Antibody Fv variants against a DUF7674 domain-containing protein

A glutamate set among hydrophobic side chains on a helix was the most distinctive residue of this site on the DUF7674 domain-containing protein from Lactococcus lactis. The binder was an antibody Fv of 238 residues. All structures and binding effects described here were computed, not measured.

Target sequence: MYYYSQAIKLLIDNFYELKEIYDDDEDYYIDLPYIFYESEFVPFIEKEIKENNINKLSSIFNFIEDLYINGDEKLKNLIGVSVIEALCLGPDFNYNMVHPYIGEVTKKEFDRMLNR

Starting Fv: VH: QVQLVESGGGVVRPGRSLRLSCAASGFTVRHFNMNWVRQAPGKGLEWVAYIRGRDGDKYYRDSVKGRFTISRDDSKNTLYLQMNSLRTEDTAVYYCARLGSGLLALIFPEEFESVWGLGTTVTVSS VL: DIVMTQSPLSLSVTPGEPASISCRSSQSLPEALASYALDWYLQKPGHSPQLLIYLLSNRASGVPDRFSGSGSGTEYTLKISRVEAEDVGVYYCMQTLQATITFGQGTKLEIK

Modelled complex:
């Protein structure tokens, strides 16, 4: 079981690039996981989509699925609002670019946002 | 206090260039999407360009692509609009804006509210 | 680009009476995404624009509860249940779903 209080640590422990970003701007992001996930994790995902980095995208969406399955209710809300919905509202979003990597629970959330 | 102050407007002939500046205080511009929005005399609002927060991706209305460049200097907390090949139809008040739309505004409404400058006037005429 | 078309373009209202402003999008917006991509702005005479309603139906800070937003598909509405003198100005809908941002043409509200 993952808890909302672990949200930032979970992200930066799994993705080194985001740890560097967090360490550079910790005063802004400390105790603000909704802001950090939406403002930094989402652009990180969008960059990997543009570059078609298969292994990184698999790691990213396995992490997202794991948090959906094993997270508390507030952590699930964080992923839904600050990641999934934010990706769908992105200016260049294309569902076909993420579809190969998303797990079953994550797919249900994308389907809800996109009416599919 | 959160504030945006535009400068660099003026009167120029068609085909010339201007660079608009927008100094931000009370917040860090790279944490937000920042916009230029213009309003021709007696007309409505028209979005011109925005630059995305940390990644700096840039988006433009079709009529200014290739002529205008949005940029920012994070060390000065300042947004810019370089306007080249100006046309008479570019005549407007130009606003620098942090638009208040976004999912984070549902969670942190005071932190993500819209902020607009007072505008700077660009007049392109013979 | 999605074109946003407002009606009416001008509205004259007796104080205390209701007002309604429509905004129509040129394409149907997916319902879940539409509620996250439509805003309303007010520009009072001589002022910069100010946010009234964000994400379809949420009032911005300091906006009275007589203002409400709703809609779906291609049709979106801003309602003022009881117009007051300070409500004069030009109202704009704005959408951000596409890579570019678009405003409606504006609706000028005046007191009769």
């Amino acid at each position: 079981m993952y808890y909302y209080s672990q949200a930032i640590k979970l992200l930066i422990d799994n993705f080194y690039e985001l740890k560097e970003i967090y360490d550079d701007d910790e005063d802004y992001y400390i105790d603000l996981p909704y802001i950090f996930y939406e403002s930094e994790f989402v652009p990180f995902i969008e960059k990997e989509i543009k570059e078609n980095n298969i292994n990184k995208l698999s790691s990213i969406f396995n992490f997202i699925e794991d948090l959906y399955i094993n997270g508390d209710e507030k952590l699930k809300n964080l992923i839904g609002v600050s990641v999934i919905e934010a990706l769908c509202l992105g200016p260049d979003f294309n569902y076909n670019m993420v579809h190969p990597y998303i797990g079953e629970v994550t797919k249900k959330e994308f389907d809800r946002m996109l009416n599919r | 206090q959160v504030q945006l102050v535009e400068s660099g407007g003026g009167v120029v002939r068609p085909g010339r260039s201007l660079r608009l500046s927008c100094a931000a205080s009370g917040f860090t511009v790279r944490h937000f999407n920042m916009n230029w929005v213009r309003q021709a005399p007696g007309k409505g609002l028209e979005w011109v360009a925005y630059i995305r927060g940390r990644d700096g991706d840039k988006y433009y209305r079709d009529s200014v692509k290739g002529r205008f460049t949005i940029s920012r200097d994070d060390s000065k907390n300042t947004l810019y609009l370089q306007m080249n090949s100006l046309r008479t139809e570019d005549t407007a008040v130009y606003y620098c804006a942090r638009l208040g739309s976004g999912l984070l505004a549902l969670i942190f409404p005071e932190e993500f509210e819209s902020v607009w400058g007072l505008g700077t006037t660009v007049t392109v005429s013979s | 680009d999605i074109v946003m078309t407002q009606s009416p373009l001008s509205l004259s209202v007796t104080p205390g009476e209701p007002a309604s402003i429509s905004c129509r999008s040129s394409q149907s917006l997916p319902e879940a995404l539409a509620s996250y991509a439509l805003d309303w702005y007010l520009q009072k005479p001589g002022h910069s624009p100010q946010l009234l309603i964000y994400l379809l139906s949420n009032r911005a800070s300091g906006v009275p509860d007589r203002f409400s937003g709703s809609g779906s598909g291609t049709e979106y509405t801003l309602k003022i249940s009881r117009v007051e003198a300070e409500d004069v100005g030009v109202y704009y809908c704005m959408q951000t779903l596409q890579a570019t941002i678009t405003f409606g043409q504006g609706t000028k509200l005046e007191i009769k």

Numbering is sequential along each chain. Binder residues are marked heavy or light, and all others belong to the target. At the start, heavy CDR1 and CDR2 formed salt bridges with target Asp25, Glu40, Glu46 and Lys50. Heavy CDR3 covered the target's Leu32, Tyr34 and Ile35, and joined light CDR1 around Glu85 and Leu89. Each round mutated the parent sequence, meaning the best design up to that point.

Round 1. In the presence of heavy Leu103→Glu / light Ala32→Glu / light Tyr36→Leu, predicted binding appeared greatly diminished. Heavy Leu103 had rested against target Glu85, Ala86 and Leu89, light Ala32 against Met113, and light Tyr36 against Glu85, Leu89 and Met113. The variant could not be placed reliably, so its contacts were unknown. Added negative charge near Glu85 may have been repelled, though no mutation was isolated. The parent sequence was kept.

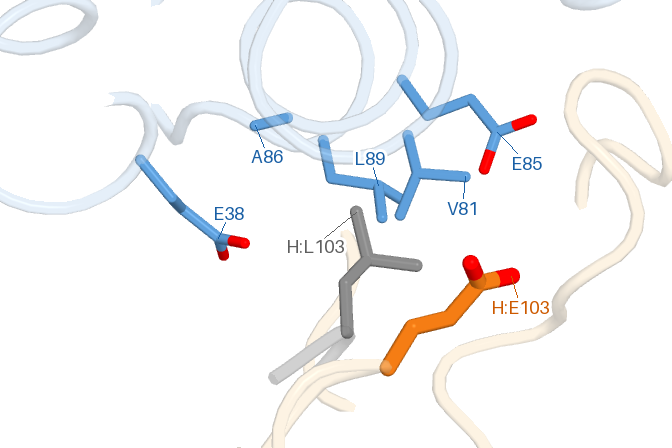
Heavy Leu103→Glu overlaid on the parent's pose near target Glu85, Ala86 and Leu89, with the old side chain gray, the new one orange and target residues blue. Only one of the repeated predictions is pictured each time, with dashes for its possible hydrogen bonds; only those that persist from model to model count as bonds in the text.

Round 2. The thing to know about heavy Tyr50→Lys / heavy Arg52→Lys / light Leu97→Ile is that it sharply weakened the modelled interaction. In the parent sequence, heavy Tyr50 grazed target Pro91, heavy Arg52 formed a salt bridge with Glu46, and light Leu97 lay against Leu89. With no dependable model of the new complex, the loss could not be traced to any one of these contacts. All three mutations were dropped.

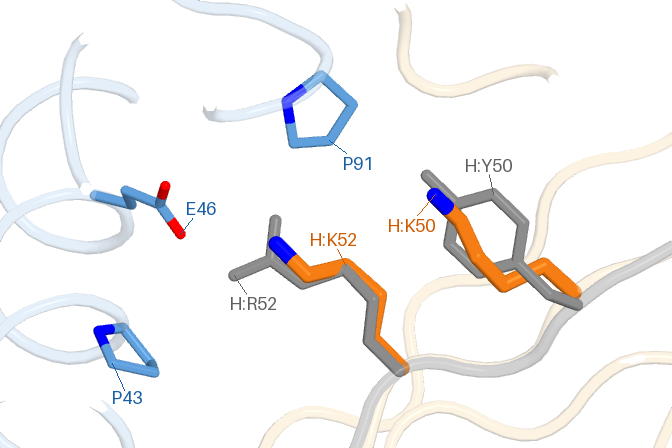
Heavy Tyr50→Lys / heavy Arg52→Lys overlaid on the parent's pose, with target Pro43, Glu46 and Pro91.

Round 3. For the Fv in complex with the target, heavy Leu103→Arg / light Ala32→Glu / light Tyr36→Leu was predicted to enhance affinity. Heavy Arg103 exchanged the leucine's packing for a salt bridge with target Glu85 and contact with Val81. Light Glu32 kept Met113 and added a salt bridge with Arg112, while light Leu36 held Glu85 and Leu89 but gave up Met113. Only heavy position 103 differed from round 1, suggesting that a positive charge suited the surroundings of Glu85 far better than a negative one. This variant became the parent sequence.

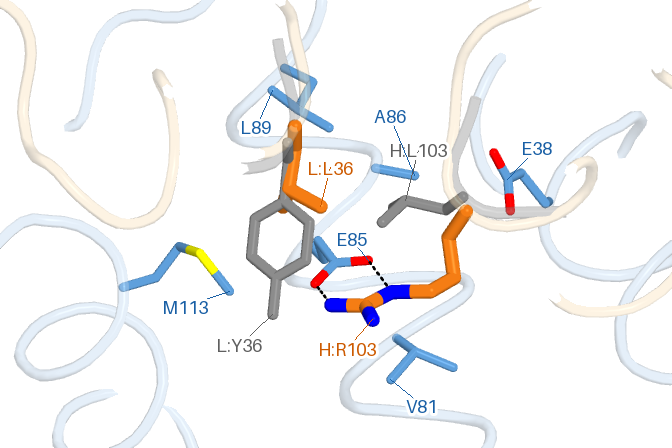
Heavy Leu103→Arg / light Tyr36→Leu with target Val81, Glu85, Leu89 and Met113.

Round 4. For the heavy Asp55→Ser / heavy Glu111→Leu variant, computed affinity rose relative to the parent sequence. Heavy Asp55 had pressed against target Pro43 with its carboxylate close to Glu46, whereas the neutral serine only brushed Pro43. Heavy Leu111 made marginal contact with Ile35 where the glutamate had no stable partner, and heavy Tyr59 gained packing against Asp92. Removing two negative charges plausibly eased repulsion from this acidic surface. Both mutations were carried forward, their separate contributions unknown.

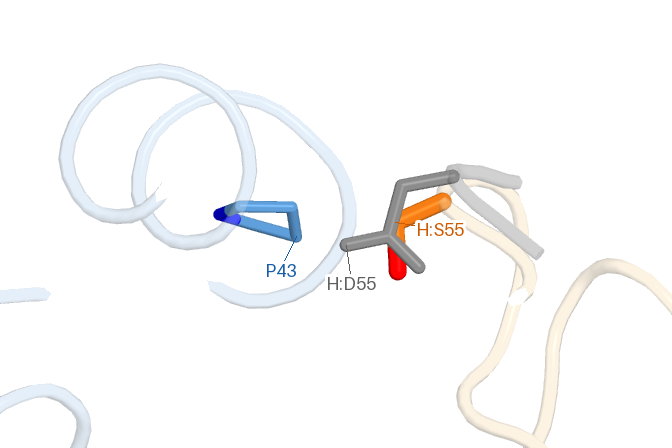
Heavy Asp55→Ser beside target Pro43.

Round 5. With heavy Phe32→Ile / heavy Leu111→Met in place, the variant was expected to roughly match the parent sequence as a binder. Heavy position 32 lost its faint contact with target Tyr28, while heavy Met111 settled against both Tyr28 and Ile35. The two changes may have offset each other, or each may have mattered little. Neither was adopted.

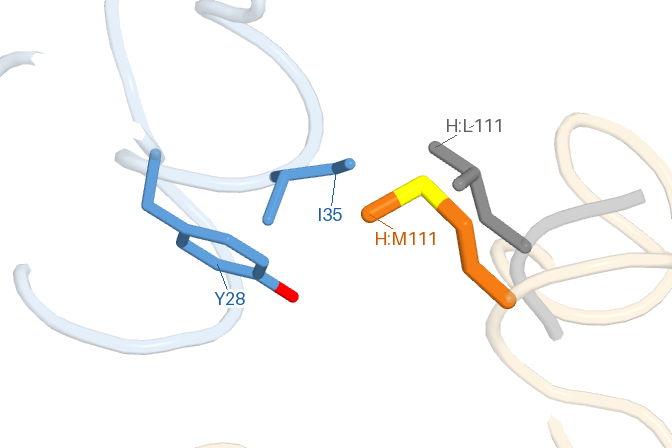
Heavy Leu111→Met with target Tyr28 and Ile35.

Round 6. In the heavy Phe112→Trp / light Leu36→Ile variant, the modelled association was weaker than in the parent sequence. Heavy Trp112 still met target Ile35, and light Ile36 still met Glu85 and Leu89. Elsewhere, heavy Tyr59 lost its packing against Asp92, while heavy His31 and heavy Leu111 gained packing against Asp25 and Leu32, respectively. These contacts did not clearly explain the decline, and the parent sequence stood.

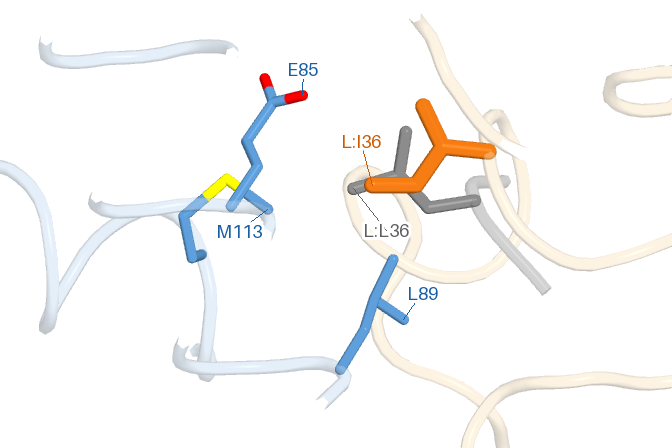
Light Leu36→Ile with target Glu85, Leu89 and Met113.

Round 7. In the presence of heavy Phe112→Leu / light Glu32→Pro, predicted binding appeared diminished. Heavy Leu112 no longer held target Ile35. Light Pro32 lay against Arg112 and Met113 but had no charge to sustain the salt bridge. Heavy Arg103 picked up a salt bridge with Glu38, and heavy Asp57 lost one with Lys50. Lost packing and lost charge pairing were both plausible causes, and the mutations were discarded.

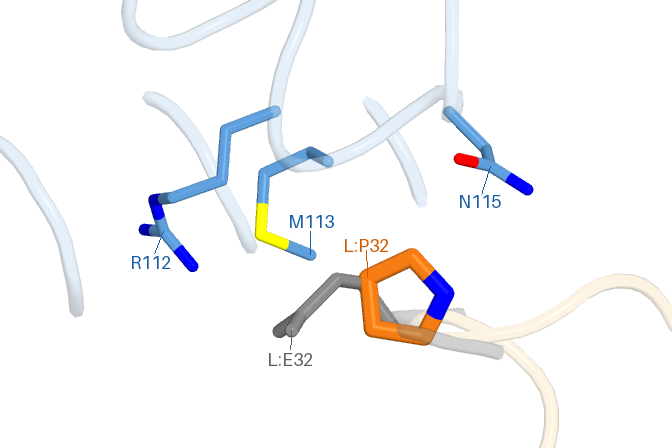
Light Glu32→Pro with target Arg112, Met113 and Asn115.

Round 8. The thing to know about heavy Leu104→Ala / light Gln98→Gly is that it left the computed strength of the interaction about the same. Heavy Leu104 had covered target Tyr34, Ile35 and Glu38, and alanine merely skimmed the last two. Light position 98 stayed at the fringe near Pro91. New packing of light Pro30 against Leu114 and light Leu97 against Leu89 may have compensated for the shorter side chain. The parent sequence was retained.

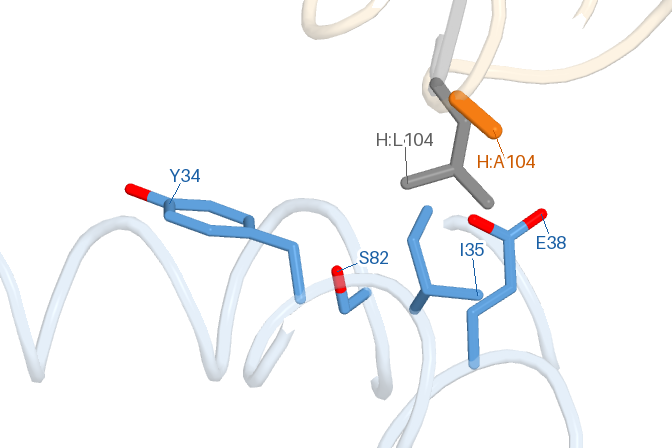
Heavy Leu104→Ala with target Tyr34, Ile35 and Glu38.

Round 9. For the Fv in complex with the target, heavy Arg52→Lys was predicted to reduce affinity greatly. Lysine preserved the salt bridge with target Glu46 but lost the arginine's packing against Pro91. Positive charge alone therefore seemed insufficient, perhaps because arginine's longer reach and flat guanidinium group fitted this spot better. The mutation could also have accounted for much of the loss in round 2, and it was not kept.

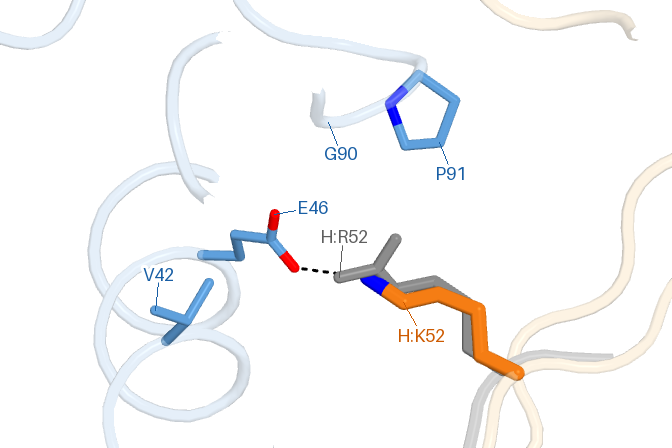
Heavy Arg52→Lys with target Val42, Glu46, Gly90 and Pro91.

Round 10. For the light Ala37→Thr variant, predicted affinity rose relative to the parent sequence. Both side chains only grazed target Leu89, so direct contact did not explain the gain. Light Pro30 gained packing against Leu114, as did heavy His31 against Asp25. Meanwhile heavy Arg52 left Pro91, heavy Asp57 lost its salt bridge with Lys50, and heavy Tyr59 lost a hydrogen bond to Asp92. The branched threonine may have adjusted how light CDR1 sat. This variant became the parent sequence.

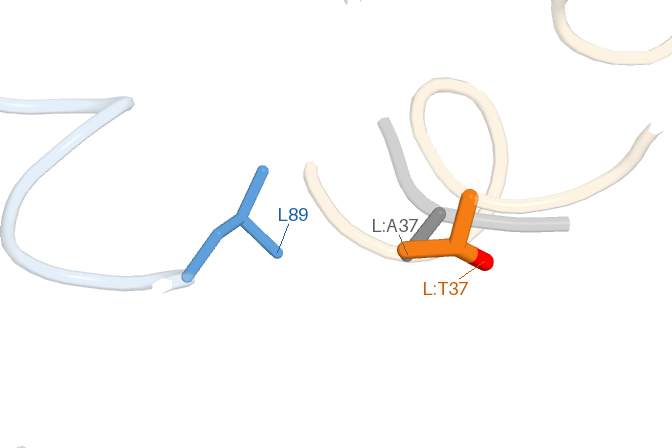
Light Ala37→Thr beside target Leu89.

Round 11. Had heavy Phe108→Val / heavy Phe112→Thr / light Leu36→Phe gone ahead, the parent sequence would have been the better binder, according to the prediction. Heavy Val108 kept target Leu32 and Ile35 but lost Tyr34, and heavy Thr112 came away from Ile35. Light Phe36 made the same contacts as the leucine. Thinner coverage of the hydrophobic patch was a likely cost, despite a new salt bridge from heavy Arg103 to Glu38.

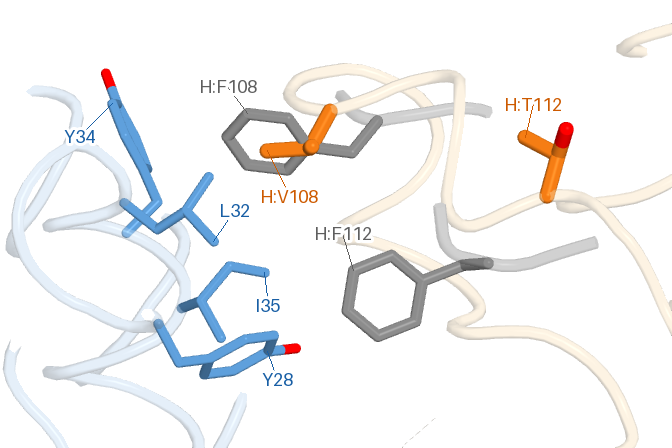
Heavy Phe108→Val / heavy Phe112→Thr with target Leu32, Tyr34 and Ile35.

Round 12. In the heavy Arg52→Tyr / heavy Arg103→Gly / light Ala99→Thr variant, the modelled association was far weaker than in the parent sequence. Heavy Tyr52 offered target Glu46 a hydrogen bond and packing in place of a salt bridge, and heavy Gly103 had no side chain to pair with Glu85. Light Thr99 sat more closely against Pro91. Losing two salt bridges probably outweighed that small gain, and the variant was set aside.

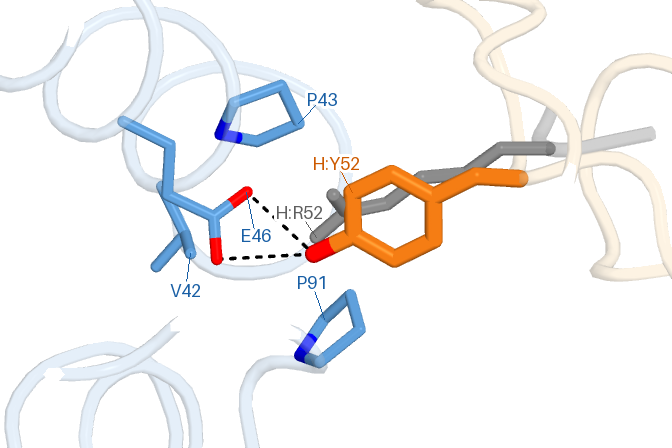
Heavy Arg52→Tyr with target Pro43, Glu46 and Pro91.

Round 13. In the presence of light Leu33→Phe / light Leu36→Val, computed binding appeared greatly diminished. Light Phe33 kept target Cys88, Leu89 and Met113 and also reached Glu85, but the shorter light Val36 lost both Glu85 and Leu89. Light Pro30 also came off Leu114. A bulkier residue beside a smaller one may have spoiled the loop's fit. The parent sequence was unchanged.

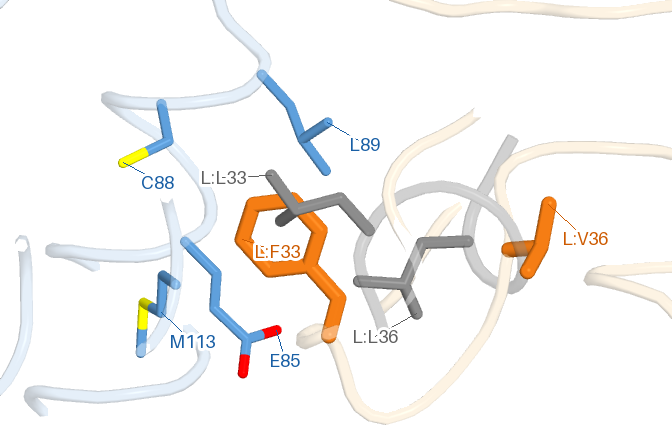
Light Leu33→Phe / light Leu36→Val, with the parent overlaid on the variant's pose near target Glu85, Cys88, Leu89 and Met113.

Round 14. The thing to know about heavy Arg30→Asn / heavy His31→Trp / heavy Ser101→Arg is that it severely weakened the predicted interaction. Target Asp25 lost its salt bridge from heavy Arg30 and its hydrogen bond from heavy His31, whose replacement lay against Tyr28 and Ile35. Heavy Arg101 scarcely reached Glu38 and Leu89. In addition, heavy Arg54 lost a salt bridge with Asp24, and heavy Arg103 came near the like-charged target Arg112. The disrupted polar network was a likely cause, and none of the mutations was kept.

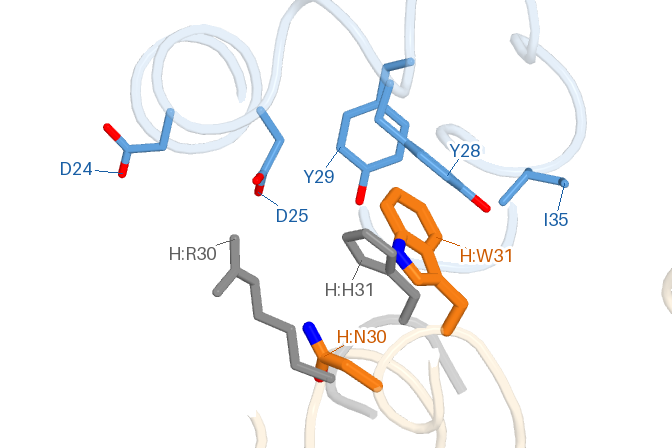
Heavy Arg30→Asn / heavy His31→Trp with target Asp24, Asp25, Tyr28 and Ile35.

Round 15. For the Fv in complex with the target, heavy Phe112→Asn was computed to be an affinity-reducing change. The small polar side chain lost the ring's contact with target Ile35. Heavy Phe108 also left Leu32 and heavy Arg54 lost its salt bridge with Glu40, although heavy Arg103 gained one with Glu38. As a single mutation, it suggested that the ring helped seat heavy CDR3 on the hydrophobic patch. The phenylalanine stayed.

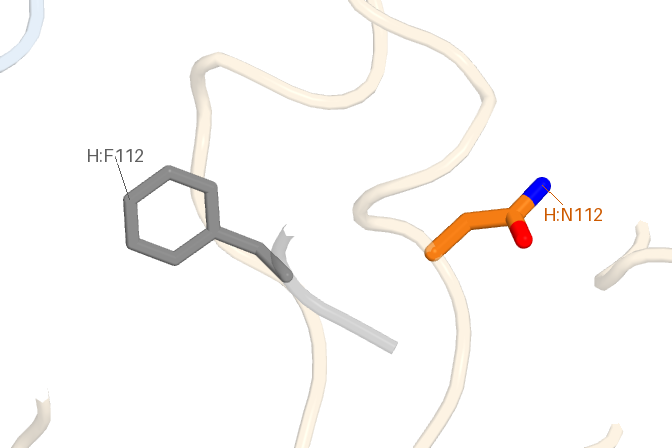
Heavy Phe112→Asn, with the parent overlaid on the variant's pose and no target residue near enough to draw.

Round 16. For the heavy Phe112→Ser variant, expected affinity fell relative to the parent sequence. Serine likewise made no lasting contact with the target, while heavy Arg103 gained packing against Glu85. The loss shared with round 15 was the contact with Ile35, which made it the simplest explanation for both results. The mutation was dropped.

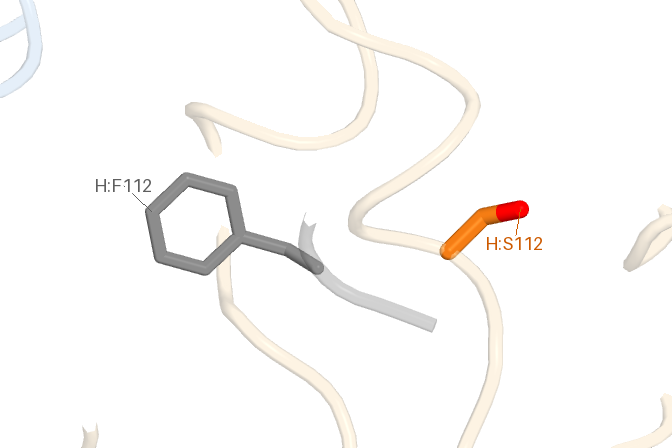
Heavy Phe112→Ser, with the parent overlaid on the variant's pose and no target residue near enough to draw.

The best design overall was the round 10 variant, which carried heavy Asp55→Ser / heavy Leu103→Arg / heavy Glu111→Leu / light Ala32→Glu / light Tyr36→Leu / light Ala37→Thr. Its interface was modelled with confidence, and it was predicted to bind far better than the starting Fv.

Final Fv: VH: QVQLVESGGGVVRPGRSLRLSCAASGFTVRHFNMNWVRQAPGKGLEWVAYIRGRSGDKYYRDSVKGRFTISRDDSKNTLYLQMNSLRTEDTAVYYCARLGSGRLALIFPELFESVWGLGTTVTVSS VL: DIVMTQSPLSLSVTPGEPASISCRSSQSLPEELASLTLDWYLQKPGHSPQLLIYLLSNRASGVPDRFSGSGSGTEYTLKISRVEAEDVGVYYCMQTLQATITFGQGTKLEIK

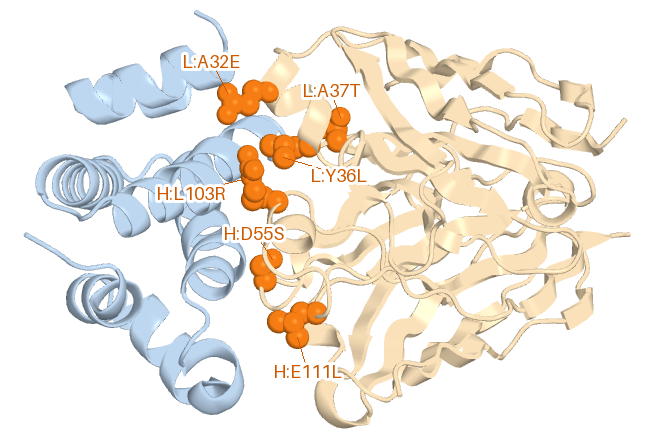
The whole final complex, with the target pale blue, the binder pale orange and side chains that differ from the start as orange spheres.

The predictions favored arginines facing the target's acidic residues. Heavy position 52 needed arginine against Glu46, where even lysine fared much worse, and heavy position 103 suited arginine against Glu85. Heavy Arg30, heavy His31 and heavy Arg54 supplied the polar network around Asp24, Asp25 and Glu40, though none was tested alone. Light Glu32, paired with target Arg112, was an acidic residue in a favored combination.

They also favored hydrophobic cover for two patches. Over target Leu32, Tyr34 and Ile35, the evidence was clearest for phenylalanine at heavy position 112, with heavy Phe108 alongside, while heavy Leu104 seemed more forgiving. Around target Cys88, Leu89 and Met113, the preferred arrangement had leucines at light positions 33 and 36 and threonine at light position 37. The predictions argued against placing acidic side chains at heavy positions 55 and 103, removing the partners of Asp25, and replacing heavy Phe112 with a small polar residue.